# Side-chain swaps in a minibinder against pyridoxamine 5'-phosphate oxidase

The target, a TACK group pyridoxamine 5'-phosphate oxidase or one domain of it: MKIDNLKSSLAKETEIELVVTGRKSRKLIPRPVWFVLKGTELLLLPVTGTNSQWYKNILQDPRVKIKSKGQSITGKLHPIAGKKEVGEVIRLFEEKYGPRDIKRYYPNPNVAASLPLD

The starting 80-residue binder: MSLSEELIKLINGIKEDLKAEGLSEAEAEKKTDEFHAGVVDNIPESDPEYKKILSMSRSEASAALSKKAAEYREEKKRPQ

Co-folded model of the target and the binder:
Amino acid sequence: MKIDNLKSSLAKETEIELVVTGRKSRKLIPRPVWFVLKGTELLLLPVTGTNSQWYKNILQDPRVKIKSKGQSITGKLHPIAGKKEVGEVIRLFEEKYGPRDIKRYYPNPNVAASLPLD
Amino acid sequence: MSLSEELIKLINGIKEDLKAEGLSEAEAEKKTDEFHAGVVDNIPESDPEYKKILSMSRSEASAALSKKAAEYREEKKRPQ
Repeated sequence: MKIDNLKSSLAKETEIELVVTGRKSRKLIPRPVWFVLKGTELLLLPVTGTNSQWYKNILQDPRVKIKSKGQSITGKLHPIAGKKEVGEVIRLFEEKYGPRDIKRYYPNPNVAASLPLD
Repeated sequence: MSLSEELIKLINGIKEDLKAEGLSEAEAEKKTDEFHAGVVDNIPESDPEYKKILSMSRSEASAALSKKAAEYREEKKRPQ
């Protein structure tokens, strides 16, 4: 499958559905998330950082599904905890969504996550 | 033994009650999946609501879980 078609489709979207496995219930839990596409990486930023439920869930089971407009992608979501790397993700989110919205909606963005698409 | 394990057992019982009342497996699972996502995997066991739900009758617990599921659906309208 051409990665460029997937990248083009995602580039049009502001919000996607992240499906994780509940760490206690083991049920699949869909959540809306914002994202940034950087090359072949899908970057996610948990709204409440390390306190986010989906972030806690992926620490126990990193297997996720991304759903958008009838398409889905599966893979393993990799935590990003380095301060410099998290700062880079925040900057990319600010470019896409605007710095005011990022400051307003992300009170403590202390971690991020990456899903390789390739 | 844990409060989450007790609550999961309660929710599974509610799911079987719904099926006995005529819901399909898929309908009952859809309804109770929100109980798992909204309470079991969302609210800490230290929250007093956890023990409160476990102390209710089955029908009362189902109503309380439905209320929590509605709150969860509202929360879900925002990016996470």

The target site runs from the Arg23–Ser25 loop along a strand bearing Lys27, Ile29, Arg31 and Pro32, and includes nearby Val47, Gln53 and Trp54. The binder meets it mainly through helix 2 and the C-terminal region. All structures and changes in binding come from a computational model, not from measurement. Each variant is compared with the parent, the best design up to that point.

## N42D + S62A + A64E

Predicted affinity rises, and this variant becomes the parent. In helix 2, Asn42 only grazes the target's Arg31 and Gln53, whereas Asp42 forms a salt bridge with the former and a backbone hydrogen bond with the latter. Binder Val40 and Ile43 gain backbone hydrogen bonds to target Lys24, though binder Gln80 loses its bond to target Arg31. Positions 62 and 64 make no lasting contact, so the new charge pair is the likeliest cause, although it is not tested alone.

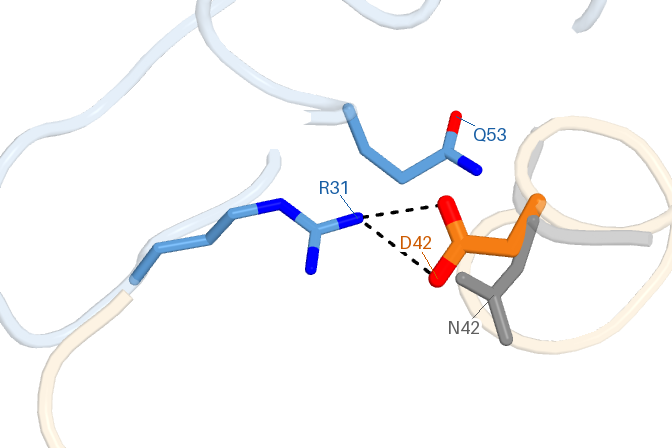
N42D beside target Arg31 and Gln53, with the old side chain gray, the new one orange and target residues blue. Here and below, any dashes link polar atoms that lie close in one sampled model; the description keeps to bonds found in a majority of the models.

## Y72W

The predicted effect is negative. In helix 4, Tyr72 brushes target Ile29, Pro30 and Arg31. The larger indole packs on target Arg31, but binder Gln80 stops packing on target Pro32, a loss that may outweigh the gain.

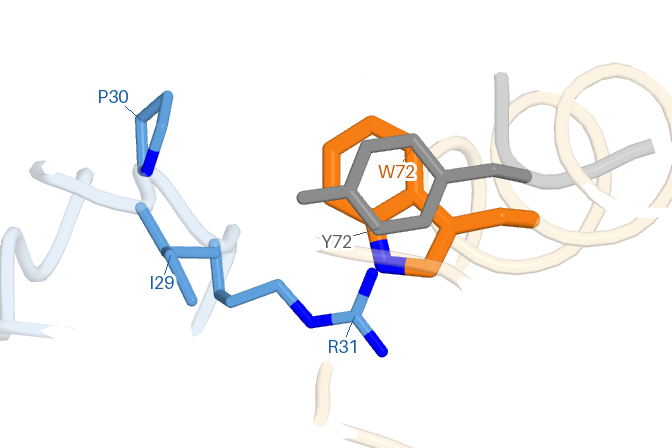
Y72W with target Ile29, Pro30 and Arg31.

## E45R

This swap is predicted to destabilize the complex greatly. The binder's loop residue Glu45 lightly touches target Lys24, while Arg45 has no steady contact, and binder Ala37, Val40 and Asp42 also lose interactions. A positive charge plausibly suits this basic loop poorly.

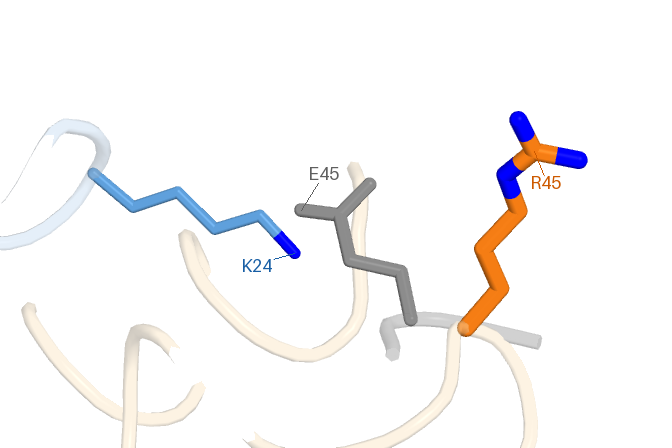
E45R with target Lys24.

## D41N + Y50F

Predicted affinity falls steeply, and the model cannot place the binder reliably. Asp41, in helix 2, hydrogen-bonds to the backbone of target Arg23, Lys24 and Ser25 and to the serine side chain. Asparagine keeps its shape but loses the charge that suits backbone NH groups. In helix 3, phenylalanine lacks the hydroxyl with which Tyr50 can bond to target Lys24. Either loss could be responsible.

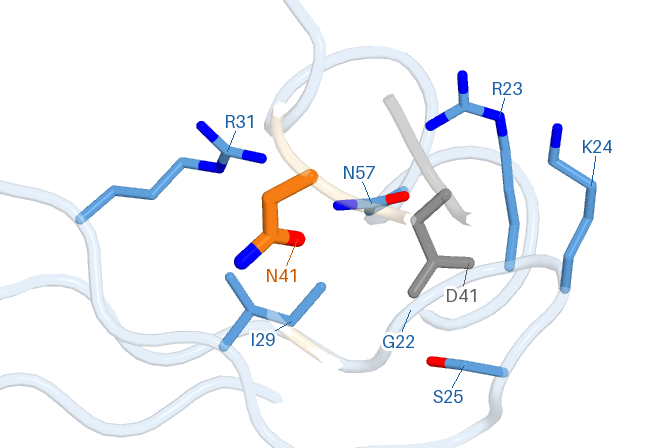
D41N overlaid on the parent's pose, with target residues including Gly22 to Ser25 and Ile29.

## Y72W + K76M

The pair is predicted to stabilize the complex and is carried forward. Lys76, in helix 4, bonds to the backbone of target Pro30 and packs on Pro32. Met76 gives up the bond and packs on target Arg31 and Pro32, while Trp72 now rests on target Ile29. Since Y72W alone is unfavorable, K76M makes the difference in this setting, perhaps by replacing a positive charge near the arginine with a flexible nonpolar chain.

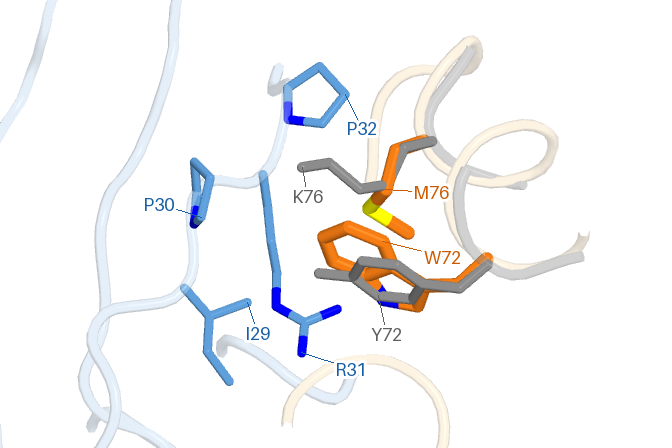
K76M and Y72W with target Ile29 to Pro32.

## E29Y + Q80R

The predicted effect is strongly negative, with no dependable pose. Tyrosine removes the salt bridge from Glu29, in helix 2, to target Lys27. Terminal Gln80 packs on target Arg31 and Pro32 and makes backbone hydrogen bonds to target Pro32, Val47 and Trp54. An arginine here may be repelled by target Arg31.

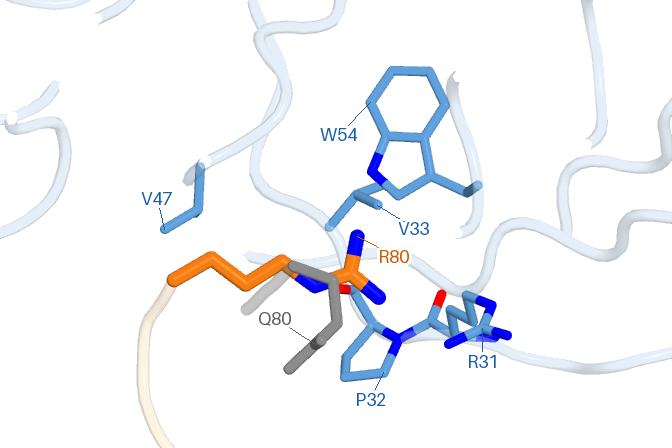
Q80R overlaid on the parent's pose, with target Arg31, Pro32, Val33, Val47 and Trp54.

## D41M + E45W + Y50F

Predicted affinity drops sharply, and the binder's placement becomes uncertain. Methionine cannot reproduce the hydrogen bonds of Asp41, while the other swaps remove an acid and a hydroxyl near target Lys24. Together they offer nonpolar groups to a loop that appears to need polar partners.

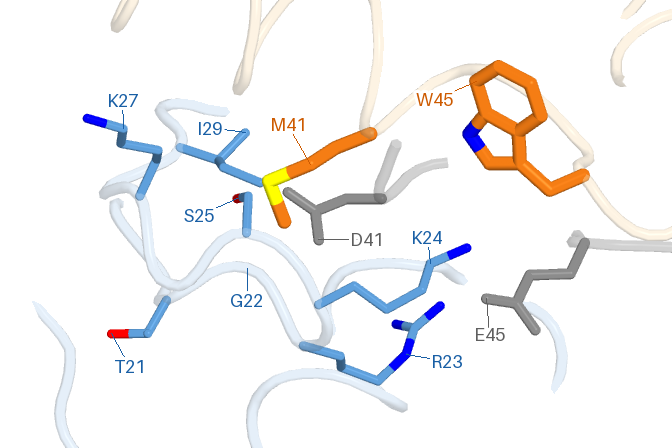
D41M and E45W overlaid on the parent's pose, with target Thr21 to Ser25, Lys27 and Ile29.

## D41L + D42S + Y50F

These swaps are predicted to destabilize the complex severely, leaving no reliable pose. Leu41 and Phe50 have no polar side-chain groups for the target loop, and Ser42 cannot form a salt bridge with target Arg31. Their individual costs cannot be separated.

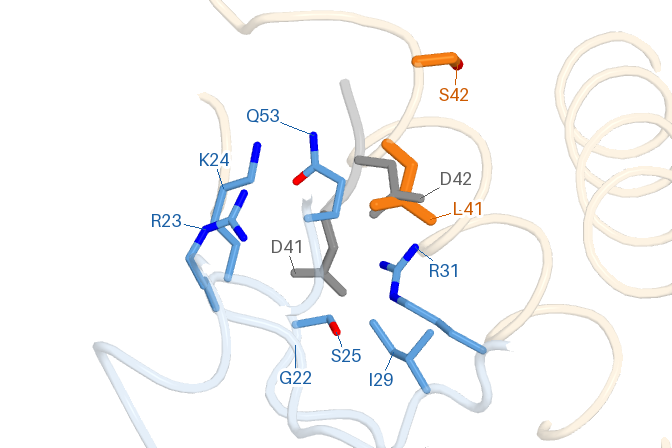
D41L and D42S overlaid on the parent's pose, with target residues including Gly22 to Ser25, Arg31 and Gln53.

## V40T + Q80K

Predicted affinity falls far below the parent's, and the pose is unresolved. Val40, in helix 2, packs on target Ser25 and makes a backbone bond to Lys24. Threonine makes this position more polar, while Lys80 brings positive charge toward target Arg31. Either might disturb the fit.

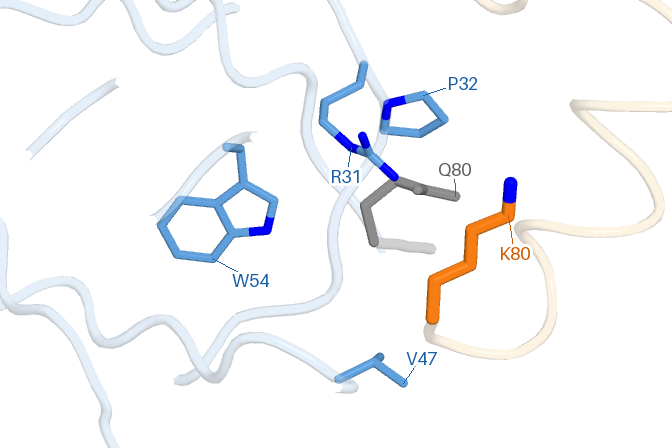
Q80K with target Arg31, Pro32, Val47 and Trp54.

## E29S + R78A

The predicted effect is negative. Ser29 loses the salt bridge to target Lys27, whereas position 78 in the binder's tail only skims target Pro32 with either side chain. The missing charge pair is the more likely explanation.

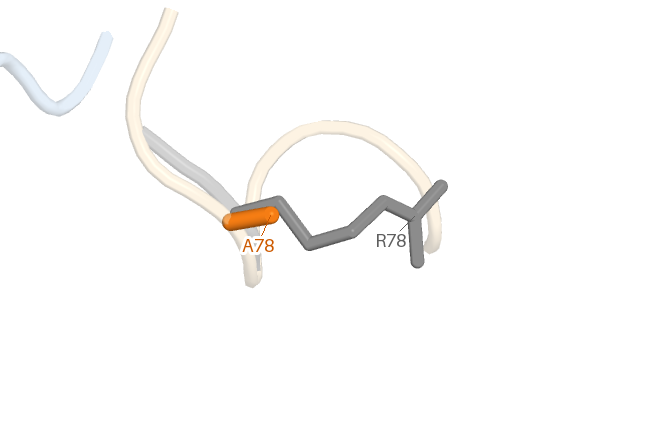
R78A, with no target residue close enough to be drawn.

## Y50Q

Predicted affinity falls markedly. Gln50 does not keep the hydrogen bond of Tyr50 to target Lys24, the binder shifts, and its Ser4, Ala37 and Val40 lose contacts. Polarity alone seems insufficient, and the ring's reach and rigidity may matter.

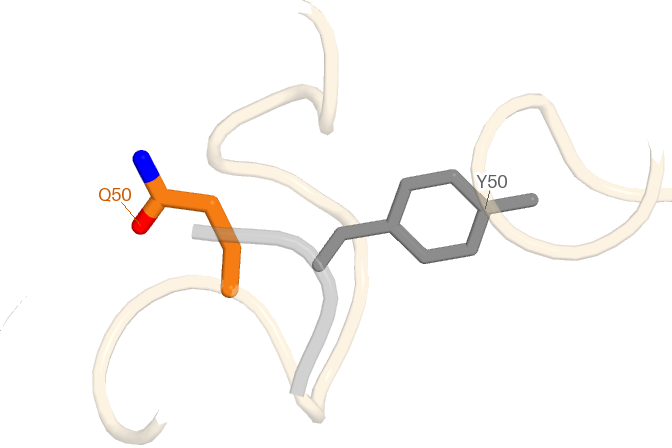
Y50Q, with the parent overlaid on the variant's pose and no target residue close enough to be drawn.

## G38A

The predicted effect is positive, and Ala38 joins the parent. Neither glycine nor alanine steadily touches the target, but nearby binder Val40 gains packing on target Lys24. Alanine favors helices more than glycine does, so it may steady helix 2.

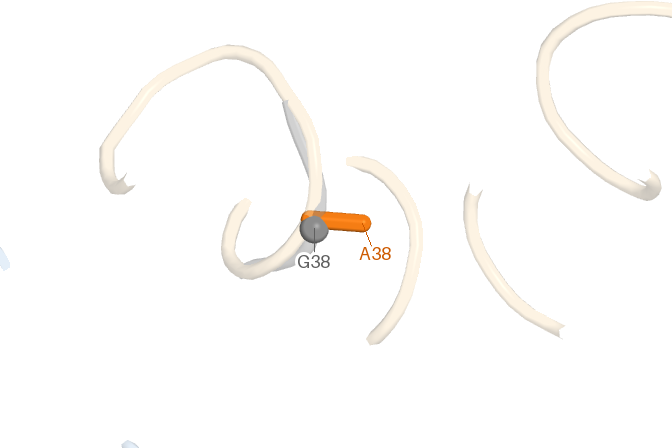
G38A, with no target residue close enough to be drawn.

## E6K + G13K + H36N

This variant is predicted to destabilize the complex heavily and has no trustworthy pose. His36, in helix 2, packs on target Ser25 and Lys27, which the smaller asparagine may cover less well. The helix 1 swaps lie outside the interface but add positive charge against a basic site.

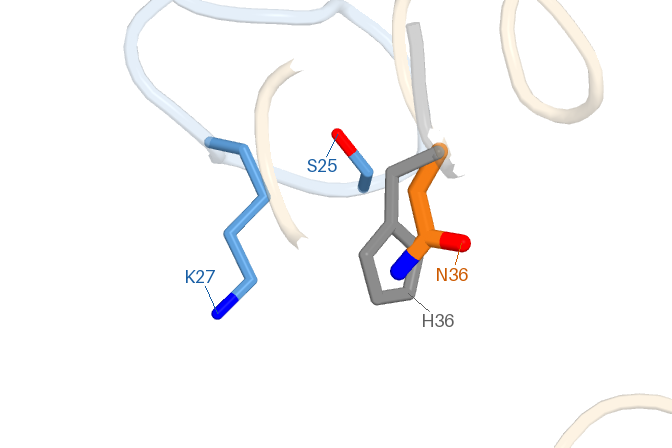
H36N overlaid on the parent's pose, with target Ser25 and Lys27.

## M76E + Q80S

Predicted affinity falls substantially as the binder moves. Where Met76 packs on target Arg31 and Pro32, Glu76 instead contacts target Val47, Thr48, Ser52 and Tyr105. Ser80 keeps none of the terminal contacts, and binder Asp42 loses its salt bridge. The new hydrogen bonds apparently do not compensate.

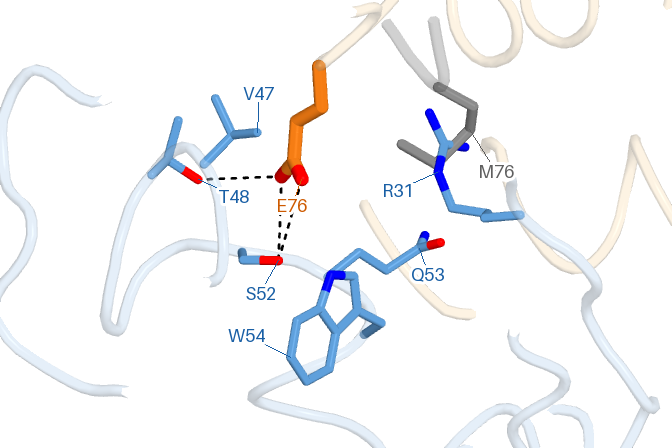
M76E, with the parent overlaid on the variant's pose and target residues including Val47, Thr48 and Ser52.

## S4D + E29Y

The predicted effect is strongly negative. Ser4, in helix 1, packs on target Lys24, but Asp4 merely grazes target Lys27. In a shifted pose, Tyr29 trades the salt bridge for packing on target Val33, Trp34 and Val47. Binder Asp42, Tyr50 and Met76 all lose contacts, which probably costs more than the ring gains.

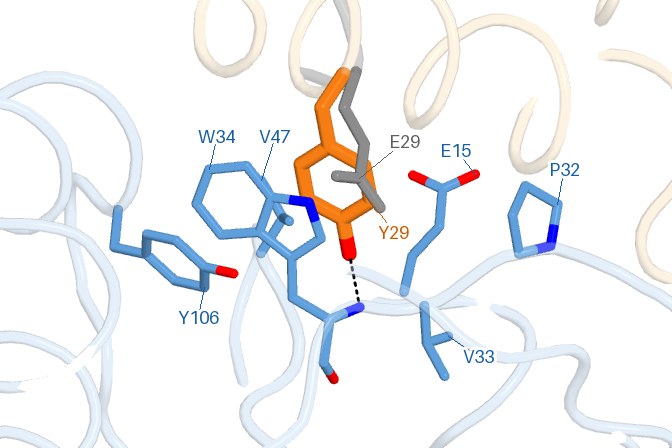
E29Y, with the parent overlaid on the variant's pose and target residues including Val33, Trp34 and Val47.

## H36S + A37T + D41H

Predicted affinity plunges, and no convincing pose emerges. Serine removes the ring lying on target Ser25 and Lys27, threonine adds a branch where Ala37 meets target Ile29, and histidine replaces the carboxylate that holds the target loop. Any of these helix 2 swaps could contribute.

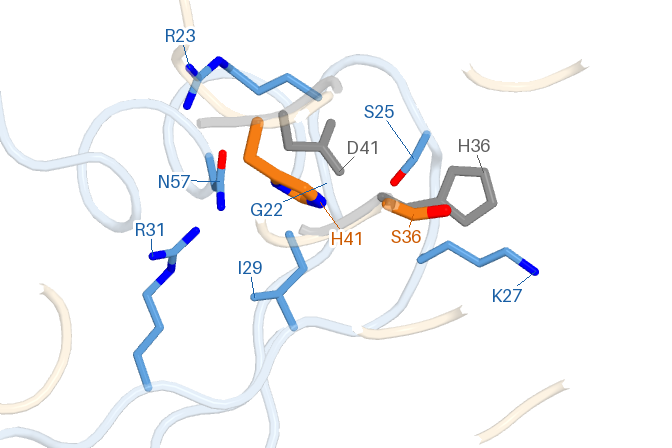
D41H and H36S overlaid on the parent's pose, with target residues including Arg23, Ser25, Lys27 and Ile29.

## H36L

This swap is predicted to destabilize the complex greatly. Leu36 packs on target Ser25 and Lys27 just as His36 does, and only the packing of binder Val40 on that serine is lost. The contacts do not explain so large an effect, though histidine's flat, polar ring may matter.

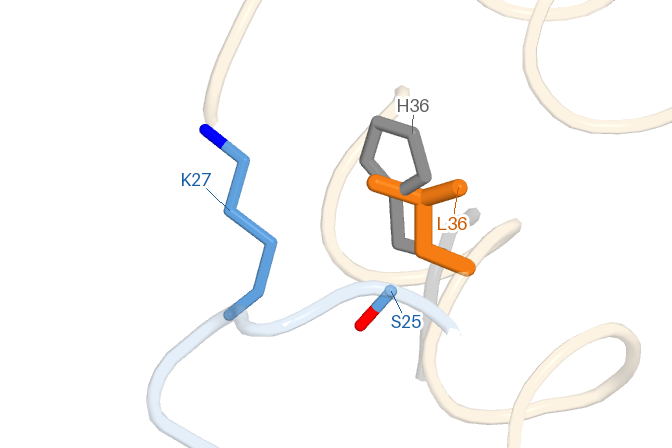
H36L with target Ser25 and Lys27.

## What the target asks of a binder

The best design carries G38A + N42D + S62A + A64E + Y72W + K76M. Its modelled interface is confident, and its predicted affinity is far above that of the start.

Its sequence: MSLSEELIKLINGIKEDLKAEGLSEAEAEKKTDEFHAAVVDDIPESDPEYKKILSMSRSEAAAELSKKAAEWREEMKRPQ

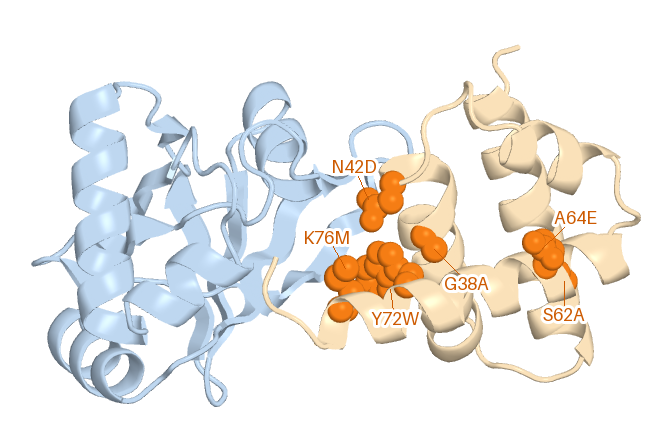
The final complex, with the target pale blue, the binder pale orange and side chains that differ from the start as orange spheres.

The predictions favor a steady helix 2 that presents acids to this basic site: Glu29 and Asp33 to target Lys27, Asp42 to target Arg31, and Asp41 to the target's Arg23–Ser25 loop. Every variant lacking Asp41 fares much worse, although each carries other swaps. Single swaps support keeping His36, Glu45 and Tyr50 around that loop and placing alanine at binder position 38.

Along the target's Ile29–Pro32 stretch, the model favors nonpolar packing from Ala37 and from Trp72 paired with Met76, with Gln80 securing the tail through its backbone. It disfavors positive charge at binder position 45 and probably at 80, nonpolar replacements for the polar groups facing the loop, and new contacts gained by displacing the binder.